Target, a DUF3331 domain-containing protein from Burkholderiaceae: MTRRGASCGRDVKPPLAARSPHLKVSLIERTTSSTVTIAWRDPTSCFYGAQIWRAANAKVSGVCALSGQRIRRGDRIFHPHRSKPAPVNARAMILESALNEIEPLQTCLV

Starting minibinder: MEYELNMNFTAKKMSIKFVNEELARSRREIKRLDPDNKKLLLQVGYEKKPDGFVVNYYALIESKKALEKHGKLFKKRMESKGLKFISMEVEPFQ

Modelled complex:
């Protein structure tokens, strides 16, 4: 009686921060060379009217929330400033190159 | 030295309009409380929950005294609008 080896099933975790099809991400302001302000609107989960994002090197691979381009570990990115509690989009990343291609919104910030 | 304020509330109703209005109002209040402040970062948002919303507020400025006073005024204003206070923390920013 021969026994077939058990095949290793694919155990794929869903993405932790699945992107909503209606997500809107806008650059409000380039505050410093390493800090930007982002407007983040996800109608299904959260809204951040002005959210601080900081420059870093990507520690994991992912997808740019602005352009949809692939992010590789070590890429220059921006990510949300750690607040208390962590924002819903704490794991989101935006490629620095993608932000450099767009202009800030011309909004009246008081 | 800079200081950061984190505040959180619950609300039964919330809107983008409310968030944008409170961002503008807070910027004006902080300028009144500390006219010489040169570094101001503000973040206002909310997270949807099954029975309402959690409202998140963040501010970073150079004056601890002005930030603490702003936090007390903001808490009072949010409570007067029906939000329930959860927490407030003021800490030095590195």
């Amino acid at each position: 009686m021969t026994r077939r080896g058990a095949s290793c099933g694919r155990d794929v975790k869903p993405p932790l921060a699945a992107r909503s099809p209606h997500l809107k991400v806008s650059l409000i302001e380039r505050t410093t060379s390493s800090t930007v302000t982002i407007a983040w609107r996800d109608p299904t989960s959260c809204f951040y009217g002005a959210q601080i994002w900081r420059a870093a090197n990507a520690k994991v691979s992912g997808v740019c929330a602005l352009s949809g381009q692939r992010i590789r570990r070590g890429d220059r990115i921006f990510h949300p400033h750690r607040s208390k509690p962590a924002p819903v989009n704490a794991r989101a990343m935006i490629l620095e190159s993608a932000l450099n291609e767009i202009e800030p919104l011309q909004t009246c910030l008081v | 030295m800079e200081y950061e304020l984190n505040m959180n509330f619950t609300a039964k109703k919330m809107s983008i309009k409310f968030v944008n209005e409170e961002l503008a109002r807070s910027r004006r209040e902080i300028k009144r409380l500390d006219p010489d402040n040169k570094k101001l970062l503000l973040q206002v948002g909310y997270e949807k929950k099954p029975d309402g919303f959690v409202v998140n507020y963040y501010a970073l400025i150079e004056s601890k005294k002005a930030l603490e006073k702003h936090g007390k005024l903001f808490k009072k204003r949010m409570e007067s609008k029906g939000l329930k206070f959860i927490s407030m923390e003021v800490e030095p920013f590195q």

All structures and binding effects here are computed predictions; none is an experimental measurement.

## Design 1

Outcome of N8->D, Q43->E and E47->F: a large predicted destabilization of the complex relative to the starting design, which remains the parent. In the parent, binder N8 hydrogen-bonds to the backbone of target K84, Q43 lies against target A50 and Q51 and bonds to the I52 backbone, and E47 rests on target V88. The variant cannot be placed reliably, so the damage cannot be traced to a contact.

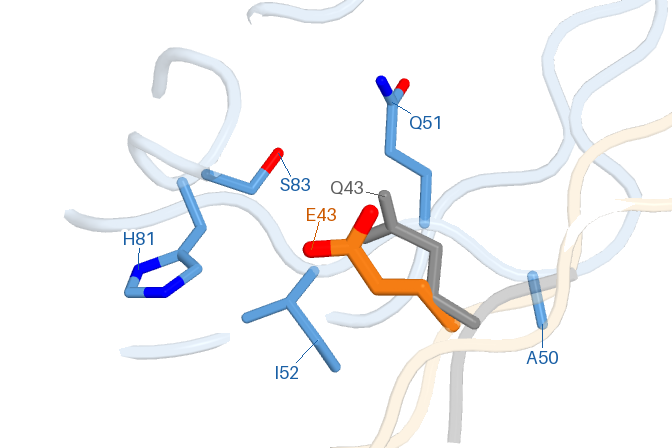
Q43->E near target A50, Q51 and I52, with the old side chain gray, the new one orange and target residues blue. In every panel, a dashed line is a polar contact in that particular model; only those that persist from model to model count as bonds in the text.

## Design 2

The L23->M, E91->D variant is predicted to bind less strongly. The parent's L23, in helix 1, covers target G49 and A50, and its E91, in strand 4, forms a salt bridge with target K84. A shorter acid may struggle to reach that lysine, but the modelled arrangement is too uncertain to tell.

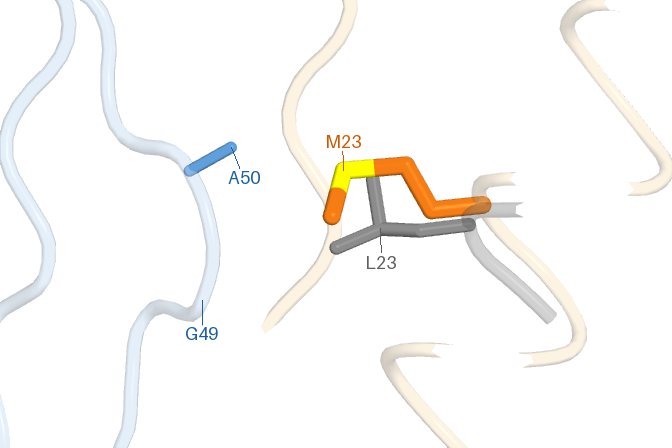
L23->M beside target G49 and A50.

## Design 3

The predicted outcome of N8->I and I16->E for engagement of the target is an improvement. In strand 1, binder I8 trades the hydrogen bond to target K84 for nonpolar contact with the ring of P85. In helix 1, binder E16 still lies against target R41 and F47 and adds a salt bridge to the arginine. Either edit may be what outweighs the loss of binder E89's salt bridge to target K84. Both carry forward in the new parent.

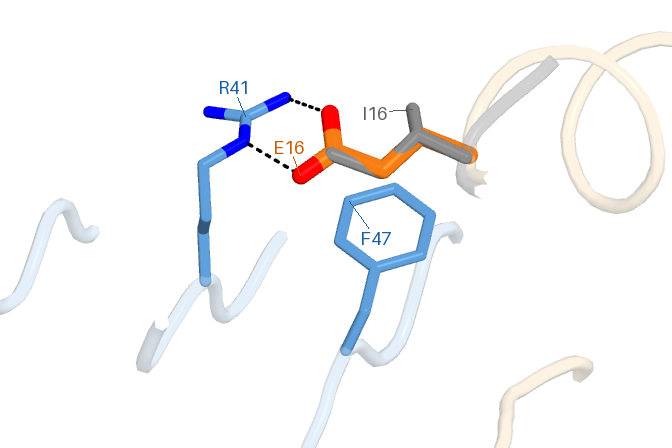
I16->E beside target R41 and F47.

## Design 4

For the R27->G, L42->H, N56->M variant, predicted binding deteriorates. Binder M56 reaches target Y48 and P85, where asparagine only grazes P85, and binder E47 also gains Y48. Contacts at binder positions 27 and 42 hardly change, but the backbone hydrogen bond between binder V44 and target A50 disappears. Weaker strand pairing, or a helix loosened by glycine, may outweigh the added packing.

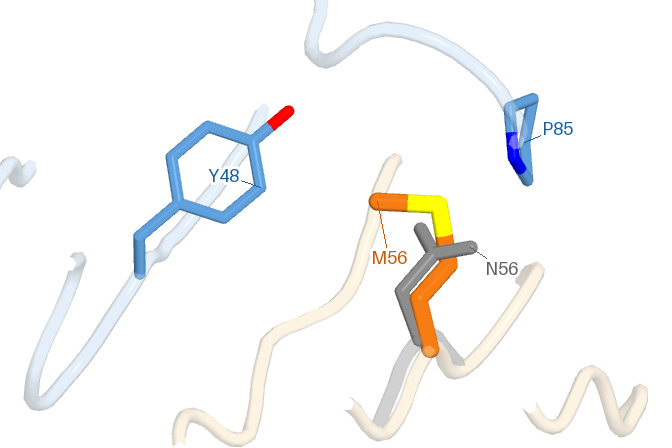
N56->M beside target Y48 and P85.

## Design 5

Outcome of Q43->M: the modelled complex is destabilized. Binder Q43, in strand 2, fits against target A50, Q51 and I52 and hydrogen-bonds to the I52 backbone; methionine keeps only the Q51 contact. It is similar in length but cannot donate a side-chain hydrogen bond, which suggests that the amide anchors this position.

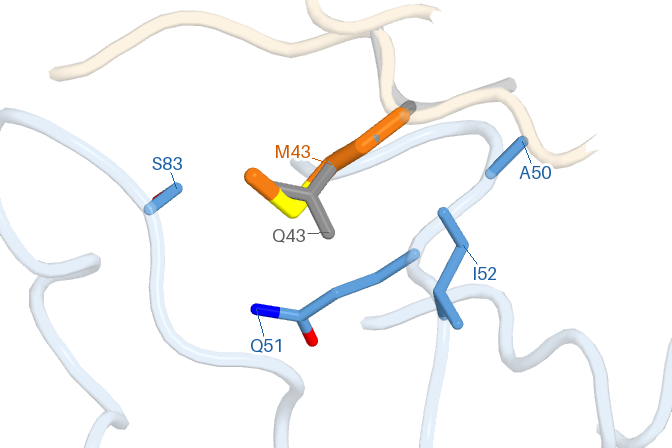
Q43->M near target A50, Q51 and I52.

## Design 6

The V19->I, Y46->F, K48->I variant is expected to bind less strongly. Binder I19 and F46 preserve the contacts with target F47. Binder I48 spreads over target P43, T44 and S45 but gives up lysine's hydrogen bond to the P43 backbone. Elsewhere, binder Y58 gains target S83, while L23 loses its packing and V44 its backbone bond with target A50. Extra nonpolar contact apparently does not repay these losses.

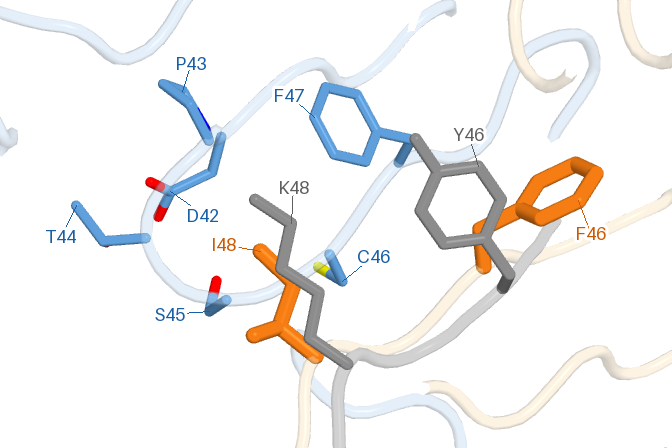
K48->I and Y46->F along target D42 through F47.

## Design 7

The computed outcome of N6->F, V44->M and N56->P for engagement of the target is a large loss. In the parent, N6 skims target S83 and K84, N56 skims target P85, and V44 pairs its backbone with target G49 and A50. Proline lacks a backbone NH and might disturb binder strand 3, but there is no dependable model of the complex to show a cause.

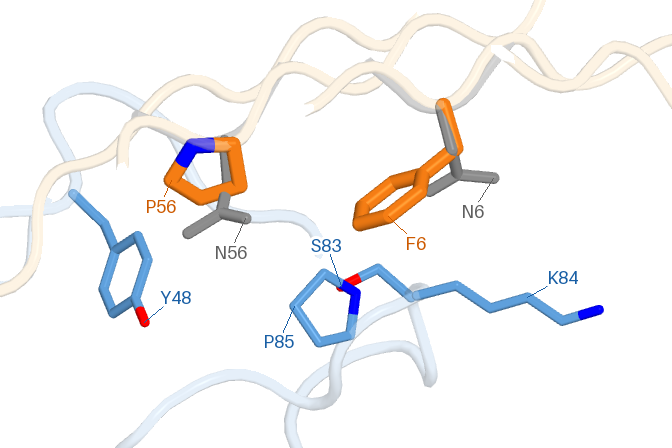
N6->F and N56->P, laid onto the parent's pose, near target Y48, S83, K84 and P85.

## Design 8

For the N6->Q, R27->H, N56->F variant, predicted binding deteriorates sharply. All three positions have little or no target contact in the parent. Now binder Q6 and H27 hydrogen-bond to the backbones of target K84 and L109, respectively, and binder F56 leans on target P85. These apparent gains do not explain the result.

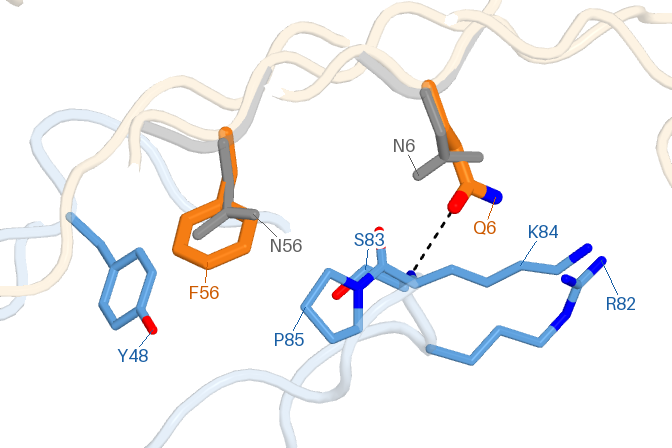
N6->Q and N56->F near target Y48, K84 and P85.

## Design 9

Outcome of I8->W, E16->L and E47->N: the complex is predicted to be far less stable. The parent's residues meet target P85, the R41/F47 patch and V88, respectively. Tryptophan may be too bulky, and leucine cannot pair with a charge, but the variant's placement is too doubtful to check either idea.

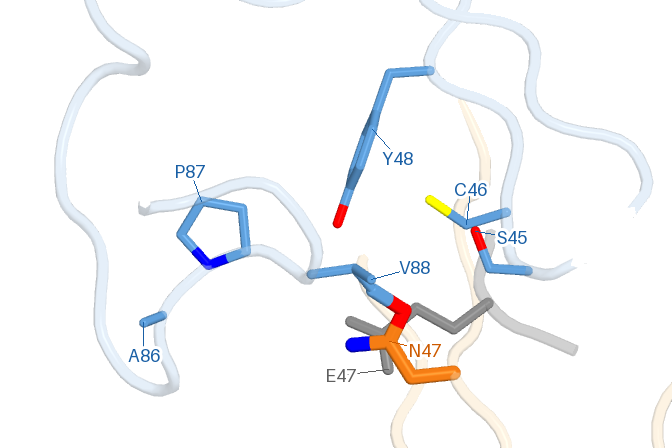
E47->N near target C46, Y48 and V88.

## Design 10

The E4->P, E91->Q variant is predicted to bind much less strongly. Binder position 4 loses its light touch on target H81, and neutral Q91 gives up the salt bridge to target K84. Helix 1 contacts change too: binder E16 and V19 leave target R41 and F47, respectively, while binder R27 gains target A50 and K31 pairs with target E29. Proline in strand 1 or the missing charge may reseat the binder.

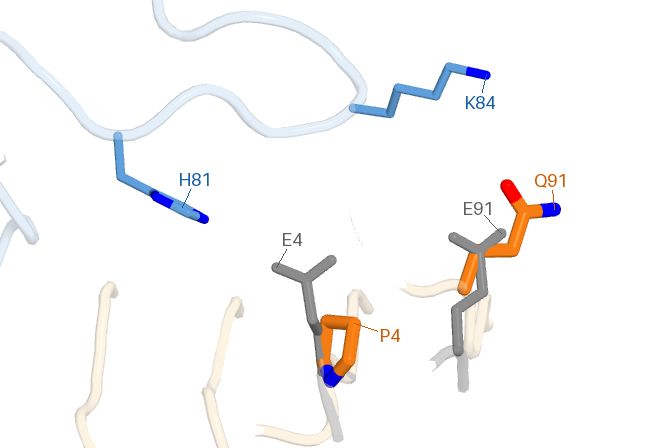
E91->Q and E4->P near target H81 and K84.

## Design 11

The predicted outcome of E16->S, L42->M and K48->T for engagement of the target is a loss. Binder S16 replaces the salt bridge to target R41 with a hydrogen bond, and position 42 stays marginal. Binder T48 keeps the backbone pairing with target S45 but not the bond to P43. Design 6 loses that bond too, hinting that lysine's reach matters, though neither design isolates it.

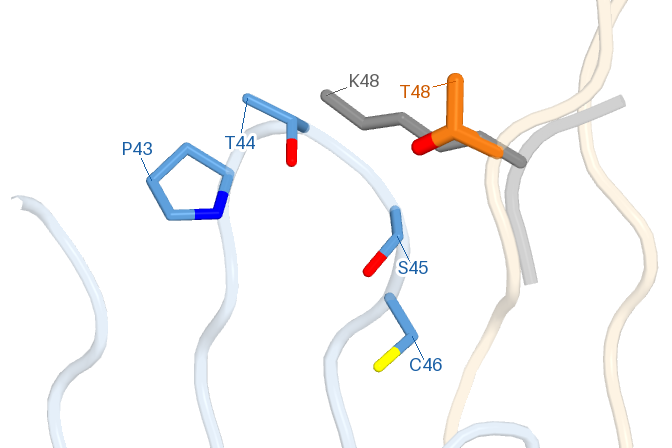
K48->T beside target P43, T44 and S45.

## Design 12

For the E16->A, L23->N variant, modelled binding deteriorates greatly. Binder A16 keeps target F47 but loses R41. Binder N23 only brushes target A50, which leucine covers, and V44 loses its backbone bonds to target G49 and A50. A nonpolar residue at position 23 plausibly shelters this strand pairing from water.

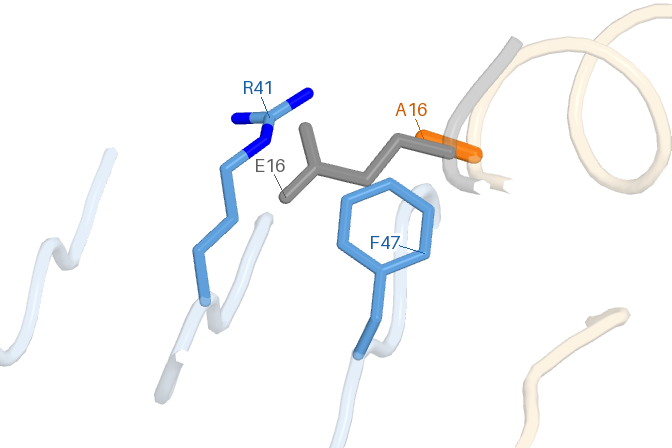
E16->A beside target R41 and F47.

## Design 13

Outcome of E16->N and L60->V: the predicted stability of the complex is about unchanged, and the parent stays. Binder N16 keeps target F47 but loses R41, position 60 has no lasting contact either way, and binder E47 gains target Y48. Unless other changes compensate, the R41 salt bridge is dispensable, so its loss is a weak explanation for designs 11 and 12.

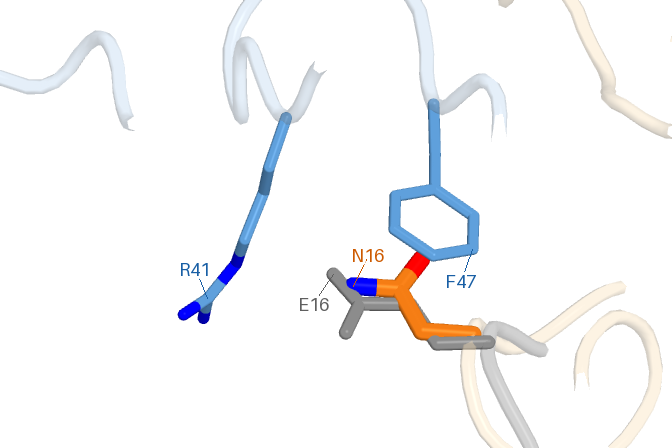
E16->N beside target R41 and F47.

## Design 14

The N20->D, E47->H, F93->D variant is expected to bind less strongly. Binder H47 adds target C46 to the existing V88 contact. Binder D20 loses a faint contact with target G49, and D93 loses equally faint ones with target R54 and H81. These small shifts offer no clear explanation.

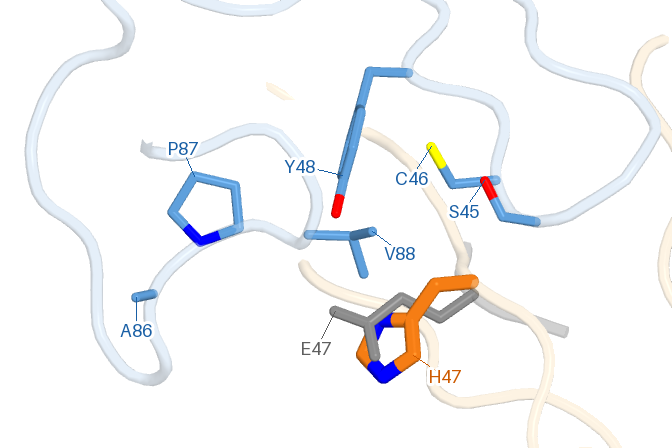
E47->H near target C46, Y48 and V88.

## Design 15

The computed outcome of V44->M for engagement of the target is an improvement, and this design becomes the parent. Binder position 44, in strand 2, makes the same backbone bonds to target G49 and A50 before and after, so the contacts do not explain the gain. The same edit is part of design 7, showing how a combination can hide a helpful change.

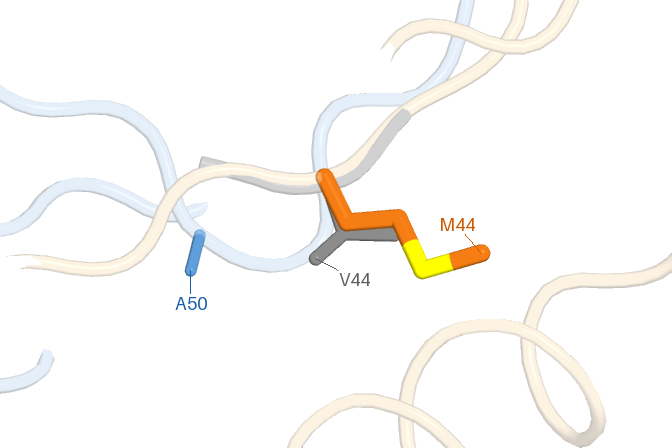
V44->M beside target A50.

## Design 16

For the Q43->S, Y46->F, Y58->F variant, predicted binding deteriorates severely. Binder S43 bonds to the backbone of target A50 instead of I52 and loses glutamine's packing. Binder F46 retains the contacts with target F47, while F58 stays against target I52 and H81 but lacks the hydroxyl that bonds to H81. Binder L23 also leaves target A50, as F93 gains target R54. The changes at 43 and 58 are the likelier causes.

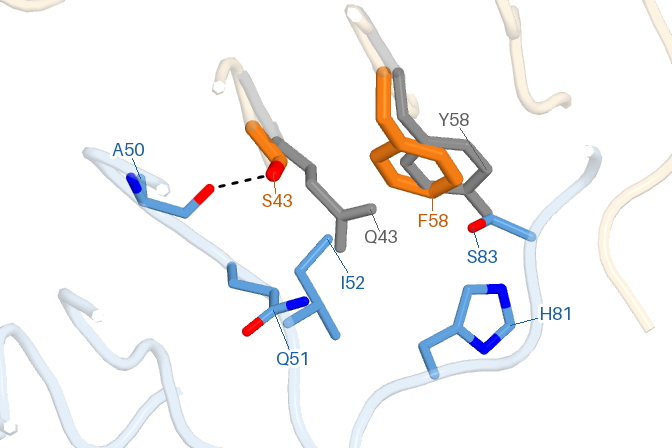
Q43->S and Y58->F near target A50, Q51, I52 and H81.

## Design 17

Outcome of Q43->F: a large predicted destabilization of the complex. No trustworthy bound arrangement emerges. An aromatic ring cannot replace binder Q43's hydrogen bond to the target I52 backbone and may crowd target A50 and Q51. As with methionine, a nonpolar replacement alone is unfavorable.

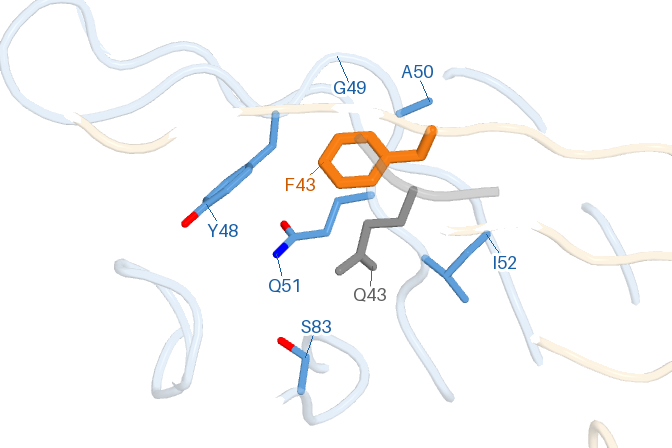
Q43->F near target A50, Q51 and I52.

## Design 18

The N6->F, N56->P, F93->E variant is predicted to bind more strongly, and all three edits are kept. Binder F6 settles against target S83 and K84, which asparagine only skims, and position 56 shifts its faint contact from target P85 to Y48. Binder loop residue E93 exchanges packing against target H81 for a salt bridge with R54. Binder E47 gains target Y48, and E89 regains its salt bridge with target K84.

This sequence differs from design 7 only by F93->E, so that edit accounts for the difference between them, plausibly through the new charge pair. Whether F6 or P56 helps individually remains unknown.

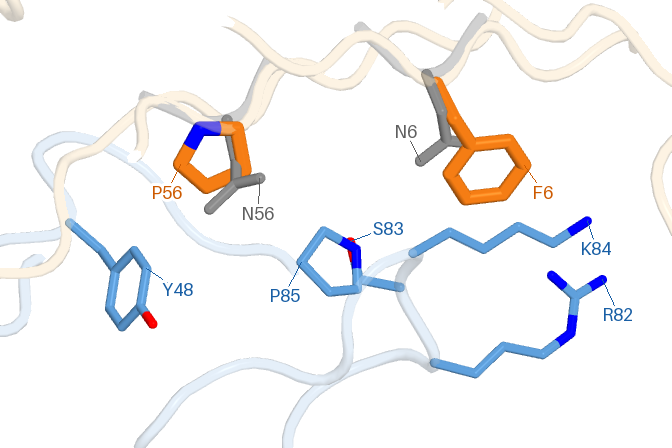
N6->F and N56->P near target Y48, S83, K84 and P85.

## Best design

Design 18 ranks highest, with predicted binding far better than the start. It carries N6->F, N8->I, I16->E, V44->M, N56->P and F93->E.

Sequence: MEYELFMIFTAKKMSEKFVNEELARSRREIKRLDPDNKKLLLQMGYEKKPDGFVVPYYALIESKKALEKHGKLFKKRMESKGLKFISMEVEPEQ

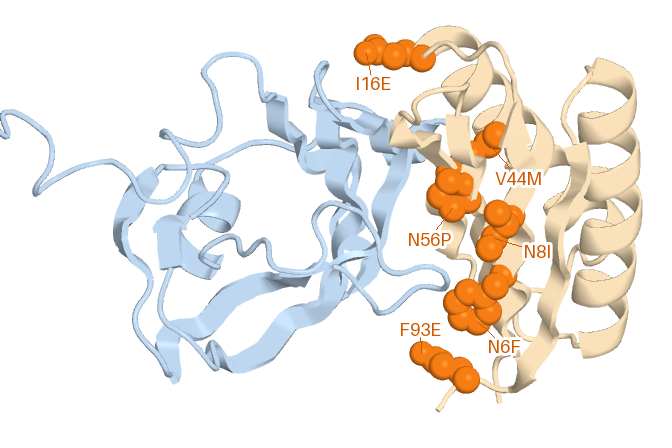
The final complex, with the target pale blue, the binder pale orange and side chains that differ from the start as orange spheres.

## What this target wants

The predictions favor a binder whose strand 2 pairs, through the backbones of positions 44, 46 and 48, with target S45, F47, G49 and A50. Single edits support glutamine at 43, whose amide reaches the target I52 backbone, and methionine over valine at 44. Combined edits suggest keeping lysine at 48 for the target P43 backbone, leucine at 23 over target G49 and A50, and tyrosine at 58 against target I52 and H81.

Around this core, the models favor acids facing the target's basic residues: most clearly binder E93 at target R54, and more tentatively E89 and E91 at target K84. Nonpolar binder F6 and I8 cover the target's S83 to P85 loop, while V19 and Y46 meet target F47. Binder position 16 accepts glutamate and appears to tolerate asparagine.

The predictions disfavor methionine or phenylalanine at 43, and combinations that cost backbone pairing at 44 or the bond to target P43. Added packing is no assurance of better predicted binding, especially when those hydrogen bonds are lost.